The target was the crossover junction endodeoxyribonuclease RuvC from Wolbachia pipientis wMel.

Target sequence: MVKIIGLDPGISKTGWAIISLNEKNNIEFLGGGTISTDGKLGTGERLHIIFEQLKKVISLYSPNEAAVEKIFVNKNPKSSLTLGYARGVVILALKITKLTMNEYDANYVKKSITGNGHADKDQIIFMVKQIVKNLSIKCHHVADALAVAICHAYTKGSCFVE

Starting nanobody, numbered sequentially along the chain: QVQLQESGGGTVQPGGSLKLSCSAAPEGTVFLLSMGWFRQAPGQEREFVAGIRWFSGRAYYADSVKGRFTISRDNAMNAVYLQMNSVKAEDTAVYYCAAKAVPLGVRSRGIVEYWGQGTQVTVSS

Predicted structure:
Amino acid sequence: MVKIIGLDPGISKTGWAIISLNEKNNIEFLGGGTISTDGKLGTGERLHIIFEQLKKVISLYSPNEAAVEKIFVNKNPKSSLTLGYARGVVILALKITKLTMNEYDANYVKKSITGNGHADKDQIIFMVKQIVKNLSIKCHHVADALAVAICHAYTKGSCFVE
Amino acid sequence: QVQLQESGGGTVQPGGSLKLSCSAAPEGTVFLLSMGWFRQAPGQEREFVAGIRWFSGRAYYADSVKGRFTISRDNAMNAVYLQMNSVKAEDTAVYYCAAKAVPLGVRSRGIVEYWGQGTQVTVSS
Repeated sequence: MVKIIGLDPGISKTGWAIISLNEKNNIEFLGGGTISTDGKLGTGERLHIIFEQLKKVISLYSPNEAAVEKIFVNKNPKSSLTLGYARGVVILALKITKLTMNEYDANYVKKSITGNGHADKDQIIFMVKQIVKNLSIKCHHVADALAVAICHAYTKGSCFVE
Repeated sequence: QVQLQESGGGTVQPGGSLKLSCSAAPEGTVFLLSMGWFRQAPGQEREFVAGIRWFSGRAYYADSVKGRFTISRDNAMNAVYLQMNSVKAEDTAVYYCAAKAVPLGVRSRGIVEYWGQGTQVTVSS
């Protein structure tokens, strides 16, 4: 059994989801949530909150592997920079807890979940709910974190050896 | 439900070459994650030969065939191929096509393994 943490970094809300992949290649949802930071706090304090809370999630669930969606630079420099801050803290937390970070293209993640690399948010949420049982998704950050975790499980479970 | 159809088996001399093919049909019923080849000689357990990740095209091999066998795929045809070069007597076996895929249009079942019926390869002088 392998436990995978999926992550959707964001300075205001960082999504996380934990799944397991068993020896029969069945996927089970173990937990998910968001790490929220108050916009009135300084950047350093917000990043510290993300770091400490992510370490607590990792300690609680003891995942074996981590998955994150690859980033792309958009035209908004401010949002790219704050995403960079949050992603940097996530990378550090994964490194300190000795997890290998696996990155996936957004289109590949969507295709692995829905069969369509250009699927919209509602299609992703719908298919994630079909793929895993016992799931209550209230925000897209958890859905995005879960989608990349499932994509990693599929990629890992597709190998005939190991 | 997808079915795997192997072809290309037969008799080949030591040091010779043979190409196996396998196609997955009908199209659009699964999301293919990987395809590959296993083999089983009489009295032996089925063993892995070669696999290929479907979208990336990354191939991986058992040590016993590395450098002699090449796996490739054609995404448009939903087909995988095994080029067997420099074959040896110990390559004699029934070769099985395998696929790992996620069924489409059904509630989640995770990754499913599919198997062909096998094709005989005989290496003889």

All complexes described here were modeled, and every binding outcome is a prediction drawn from those models rather than a measurement.

## Variant 1: L33I

The CDR1 substitution L33I lowered predicted affinity relative to the starting nanobody. Leu33 had rested against the target's Tyr154 and Ser158, whereas the isoleucine variant could not be placed reliably on the target. Isoleucine is just as hydrophobic but branches closer to the backbone, so shape probably mattered here. The starting nanobody remained the current lead.

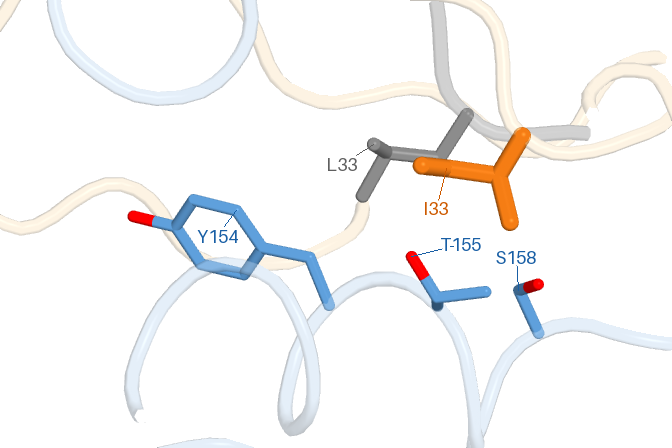
The L33I substitution beside target Tyr154, Thr155 and Ser158, with the old side chain in gray, the new one in orange and target residues in blue. Only one of the repeated predictions is pictured each time, with dashes for its possible hydrogen bonds; the text counts only contacts that most of the models share.

## Variant 2: S34M

S34M, at the next CDR1 position, brought a large predicted loss. Ser34 had touched the target's Ser158 and formed a hydrogen bond with its backbone. Methionine has no hydroxyl and needs much more room, which may explain why no dependable binding mode emerged. Serine was kept.

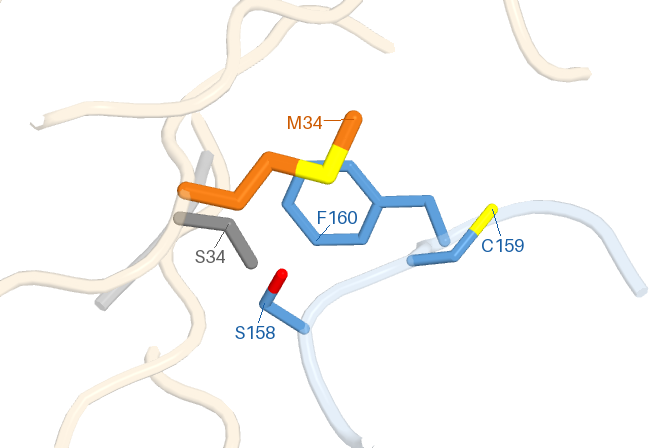
The S34M substitution with target Ser158, Cys159 and Phe160.

## Variant 3: F55H

Predicted affinity rose with F55H in CDR2. Phe55 had leaned on the target's Tyr108 and Lys111, while histidine kept only the Tyr108 contact. The binder's Ser34 also stopped packing against target Ser158, though its hydrogen bond survived. These lost contacts did not explain the gain, but a smaller, more polar ring may have suited this spot better. The variant became the current lead.

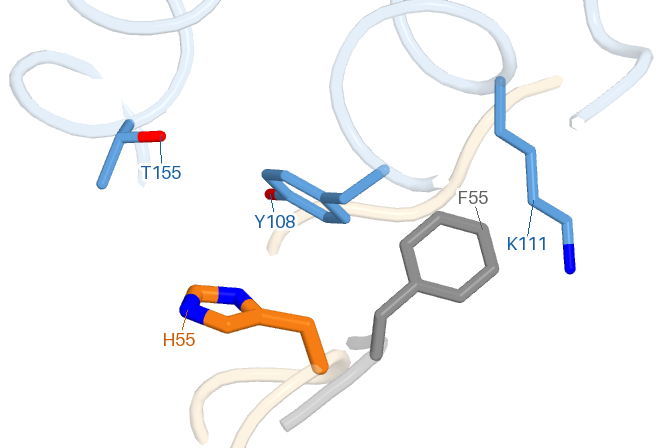
The F55H substitution near target Tyr108, Lys111 and Thr155.

## Variant 4: R53K

R53K, also in CDR2, left predicted affinity essentially unchanged. In the current lead, Arg53 formed a hydrogen bond with the target's Ser158 and lay against its Cys159. Lysine preserved the positive charge and the Cys159 contact but dropped the hydrogen bond, suggesting that this bond contributed little. The substitution was not carried forward.

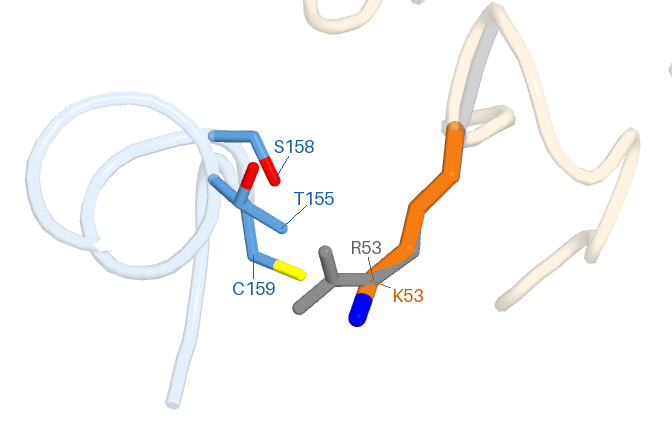
The R53K substitution alongside target Thr155, Ser158 and Cys159.

## Variant 5: H55I

H55I was predicted to diminish binding. Isoleucine touched the target's Tyr108, as histidine had, and restored the contact with its Lys111. Elsewhere, however, the binder's Phe31 lost touch with target Tyr108, and the binder's Lys100 no longer packed against target Cys159. A branched aliphatic side chain may have unsettled the fit that the flat, polar ring allowed. His55 stayed.

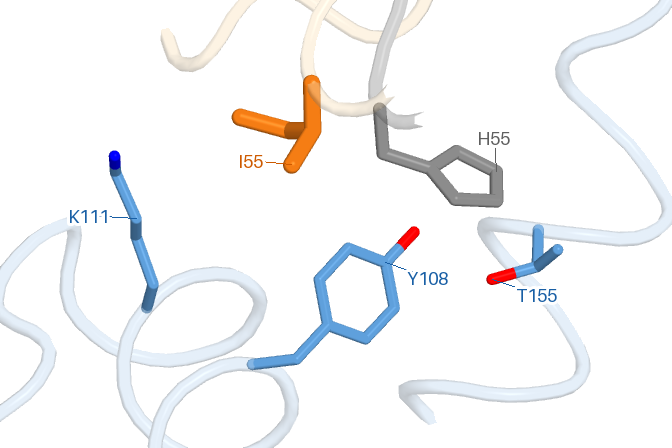
The H55I substitution with target Tyr108, Lys111 and Thr155.

## Variant 6: G36E

With G36E in CDR1, predicted affinity fell sharply. Gly36 had only grazed the target's Phe160, and the glutamate variant yielded no trustworthy complex. The binder's Phe38, Phe48 and Ala98 surrounded that target ring in the starting model, so glycine was probably valuable for the space it left. Glutamate would have added both bulk and charge to a hydrophobic pocket, and it was not retained.

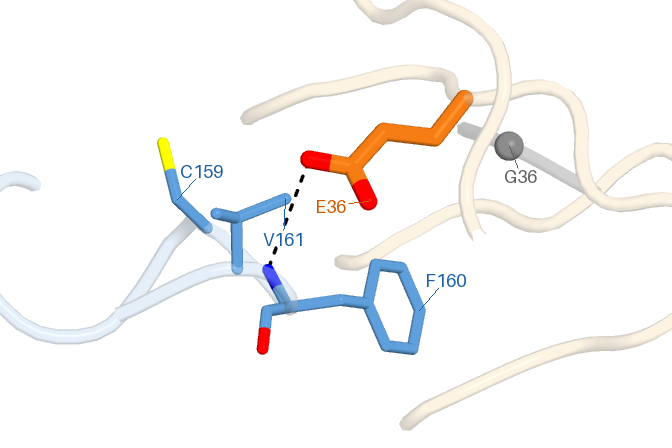
The G36E substitution next to target Cys159, Phe160 and Val161.

## Variant 7: F31T, Y60F, A99W and K100V

Combining F31T, Y60F, A99W and K100V produced a large predicted loss. In the current lead, Phe31 of CDR1 covered the target's Tyr108, Lys111 and Ser112. Tyr60 of CDR2 lay against target Cys159 and Val161 and hydrogen-bonded to the Phe160 backbone. In CDR3, Ala99 brushed target Phe160, while Lys100 ran along Ser158, Cys159 and Phe160 and hydrogen-bonded to the backbones of Gly157 and Cys159.

The variant had no reliable placement. It had given up an aromatic ring, a hydroxyl and an amino group while adding a bulky tryptophan, and the cost could not be assigned to any one change. None was kept.

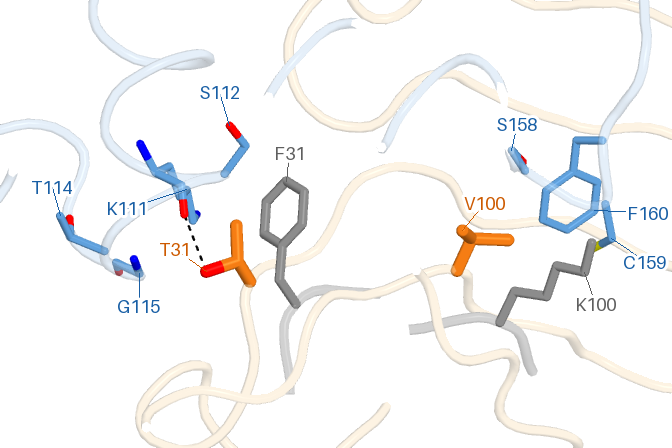
The F31T and K100V substitutions with target Lys111, Ser112, Thr114, Gly115, Ser158, Cys159 and Phe160.

## Variant 8: S34M, G36F, V106I and G110A

Predicted affinity was far lower when S34M and G36F were joined with V106I and G110A. Ser34 had bonded to the target's Ser158 backbone, and the other contacts had been faint: Gly36 with target Phe160, Val106 with target Gln130, and Gly110 with target Asn25 and Tyr154. Every substitution added bulk, and the resulting complex was too uncertain to interpret. Because S34M had caused a large predicted loss alone, it could have sufficed here, leaving the other effects unknown. The current lead stood.

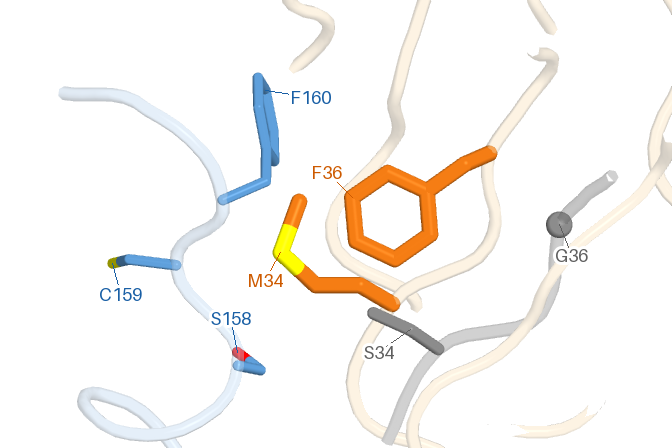
The S34M and G36F substitutions beside target Ser158, Cys159 and Phe160.

## Variant 9: Y60Q

Y60Q gave a predicted loss. Glutamine barely reached the target's Val161, forfeiting tyrosine's packing against Cys159 and Val161 and its hydrogen bond to the Phe160 backbone. The binder's Ser34 regained its packing against target Ser158, evidently without making up the difference. Glutamine can form hydrogen bonds, but it probably lacked the reach and broad, rigid surface needed here. Tyr60 remained.

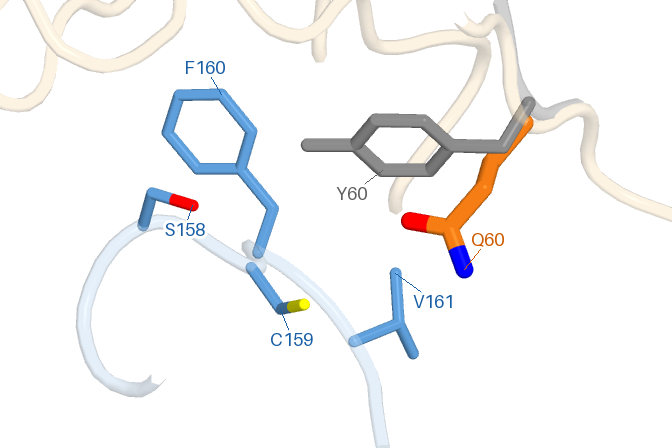
The Y60Q substitution with target Ser158, Cys159, Phe160 and Val161.

## Variant 10: T29I, R53E, V106T and S108N

Together, T29I, R53E, V106T and S108N were predicted to boost binding. Ile29 in CDR1 lightly touched the target's Thr114 and Gly115, where threonine had made no lasting contact. Glu53 gave up arginine's interactions with target Ser158 and Cys159. In CDR3, Val106 had skimmed target Gln130, and Ser108 had skimmed target Gln130, Ile131 and Tyr154, but neither replacement engaged the target consistently.

Meanwhile, the binder's Arg109 settled against target Ile131, and its Lys100 stopped packing against target Cys159. The gain may therefore have been indirect, perhaps through a shift in CDR3, and no single substitution could be credited. All four passed into the current lead.

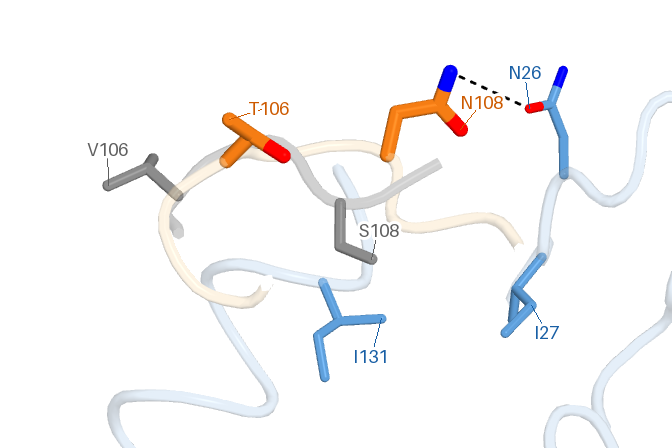
The S108N and V106T substitutions near target Asn26, Ile27 and Ile131, with the previous binder superimposed on the new pose.

## Variant 11: R109Y

R109Y in CDR3 raised predicted affinity. Arg109 had contacted the target's Ile131 and hydrogen-bonded to its Ile113 backbone. Tyrosine surrendered that bond but spread across target Met127, Gln130 and Ile131, while its own backbone formed a hydrogen bond with target Tyr154. An aromatic ring probably covered this largely nonpolar helical surface better than a flexible, charged side chain. This variant took over as the current lead.

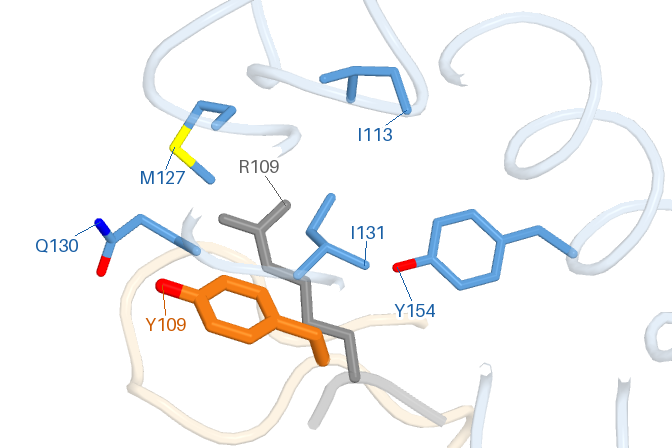
The R109Y substitution among target Ile113, Met127, Gln130, Ile131 and Tyr154.

## Variant 12: F31V, K100G, V102I and Y109M

Predicted affinity dropped steeply with F31V, K100G, V102I and Y109M. No convincing complex was obtained, so only the earlier contacts offered clues. The variant removed the Phe31 ring from target Tyr108, Lys111 and Ser112, and the Tyr109 ring from target Met127, Gln130 and Ile131. It also eliminated the Lys100 side chain beside target residues Gly157 to Phe160 and enlarged Val102, which had touched target Tyr154. Any of these could have contributed, and all were discarded.

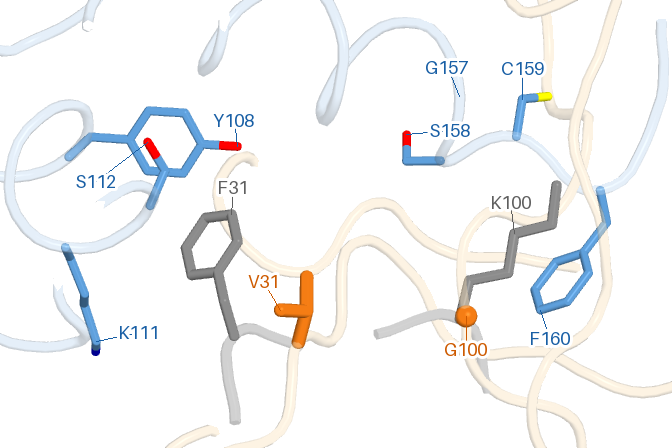
The F31V and K100G substitutions, overlaid on the earlier design's pose, with target Tyr108, Lys111, Ser112, Gly157, Ser158, Cys159 and Phe160.

## Variant 13: K100T

On its own, K100T caused a large predicted loss. Lys100 had lain along the target's Ser158 and Phe160 and hydrogen-bonded to the backbones of Gly157 and Cys159. With threonine, the binder's position became uncertain. Lysine's long chain and terminal amino group seemed well matched to backbone carbonyls at the end of a target helix, which a short side chain would struggle to reach. This also fitted the earlier variants carrying valine or glycine here. Lysine was retained.

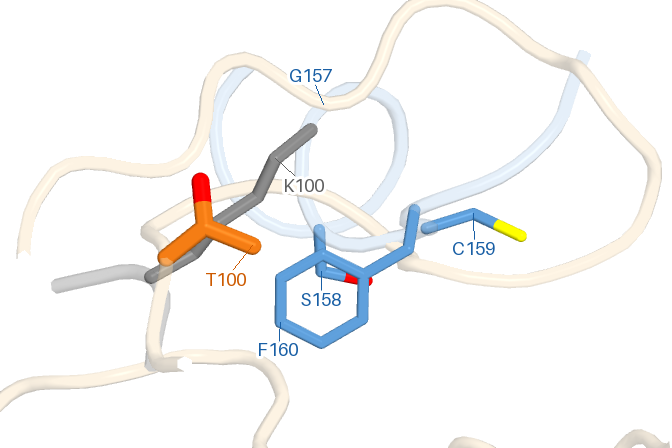
The K100T substitution, overlaid on the earlier design's pose, with target Gly157, Ser158, Cys159 and Phe160.

## Variant 14: L104G

L104G in CDR3 was predicted to diminish binding greatly. Leu104 had nestled against the target's Ile113 and Thr114, whereas glycine made no persistent contact. A new contact between the binder's Ile111 and target Asn25 did not compensate. Removing leucine probably uncovered a hydrophobic patch and may also have loosened the loop. Leu104 stayed in the current lead.

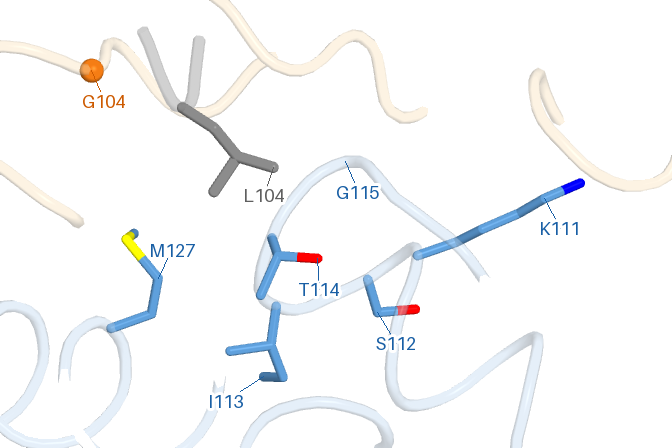
The L104G substitution near target Lys111, Ser112, Ile113, Thr114, Gly115 and Met127.

## Variant 15: G28R, E53Q, H55Y and Y109R

Predicted affinity was lower with G28R, E53Q, H55Y and Y109R. Binder position 28 stayed clear of the target with either residue. Gln53 hydrogen-bonded to target Ser158, which glutamate had at most brushed, and Tyr55 kept the contact with target Tyr108 while adding a bond to target Asp105. Arg109 recovered its bond to the target's Ile113 backbone and retained the Ile131 contact and the backbone bond to Tyr154, but lost Met127 and Gln130. The binder's Leu104 also came away from target Ile113 and Thr114.

The lost packing plausibly outweighed the added hydrogen bonds, in line with the individual tests at positions 104 and 109, although this variant isolated no cause. It was not adopted.

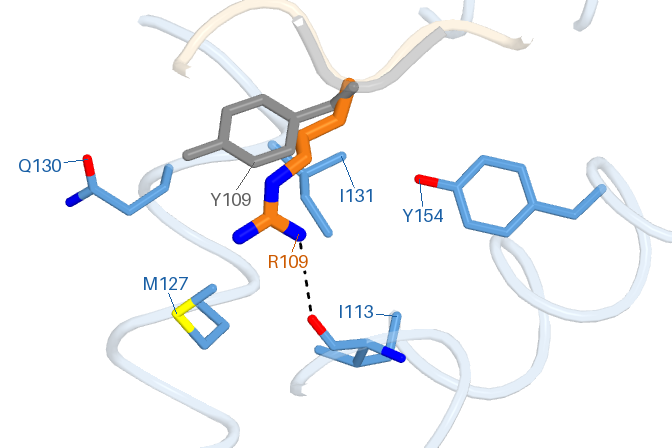
The Y109R substitution with target Ile113, Met127, Gln130, Ile131 and Tyr154.

## The resulting nanobody

The best design was variant 11, carrying T29I, R53E, F55H, V106T, S108N and R109Y. Its predicted affinity was far higher than that of the starting nanobody, and its interface was modeled with moderate confidence.

Final sequence: QVQLQESGGGTVQPGGSLKLSCSAAPEGIVFLLSMGWFRQAPGQEREFVAGIEWHSGRAYYADSVKGRFTISRDNAMNAVYLQMNSVKAEDTAVYYCAAKAVPLGTRNYGIVEYWGQGTQVTVSS

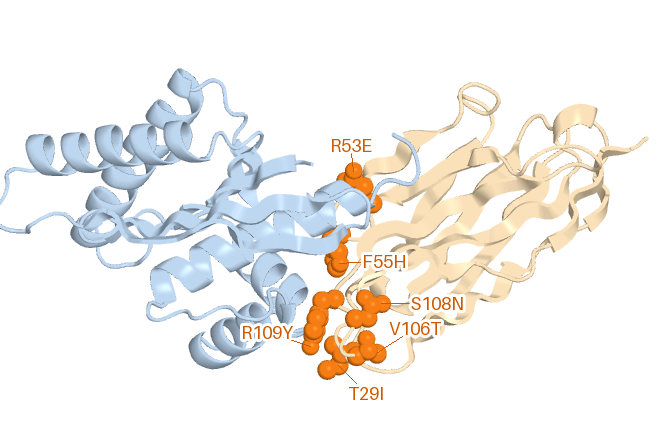
The whole final complex, with the target in pale blue, the binder in pale orange and side chains that differ from the start as orange spheres.

## What the predictions favored

The predictions favored a close grip on the target's C-terminal stretch, from Tyr154 to Val161. On the binder, this meant a long amino-tipped Lys100, a small polar Ser34 and an aromatic, hydroxyl-bearing Tyr60, all hydrogen-bonded to the target backbone. Binder Phe38, Phe48 and Ala98 enclosed target Phe160, with Gly36 apparently leaving it room. Binder Leu33, Val102 and Ile111 supplied aliphatic contacts with target Tyr154.

On the neighboring helices, the models favored hydrophobic Leu104 against target Ile113 and Thr114, and aromatic Tyr109 against target Met127, Gln130 and Ile131. Beside target Tyr108, they preferred histidine at binder position 55 to phenylalanine or isoleucine. The binder's Phe31 also sat there, though it was never changed alone, while position 53 appeared tolerant.

The changes to avoid, according to these predictions, were shortening Lys100, stripping the side chain from Leu104, replacing Leu33 with isoleucine or Tyr60 with glutamine, and putting bulk at position 34 or a large charged residue at 36. Extra hydrogen bonds were not favored when they came with a loss of hydrophobic packing.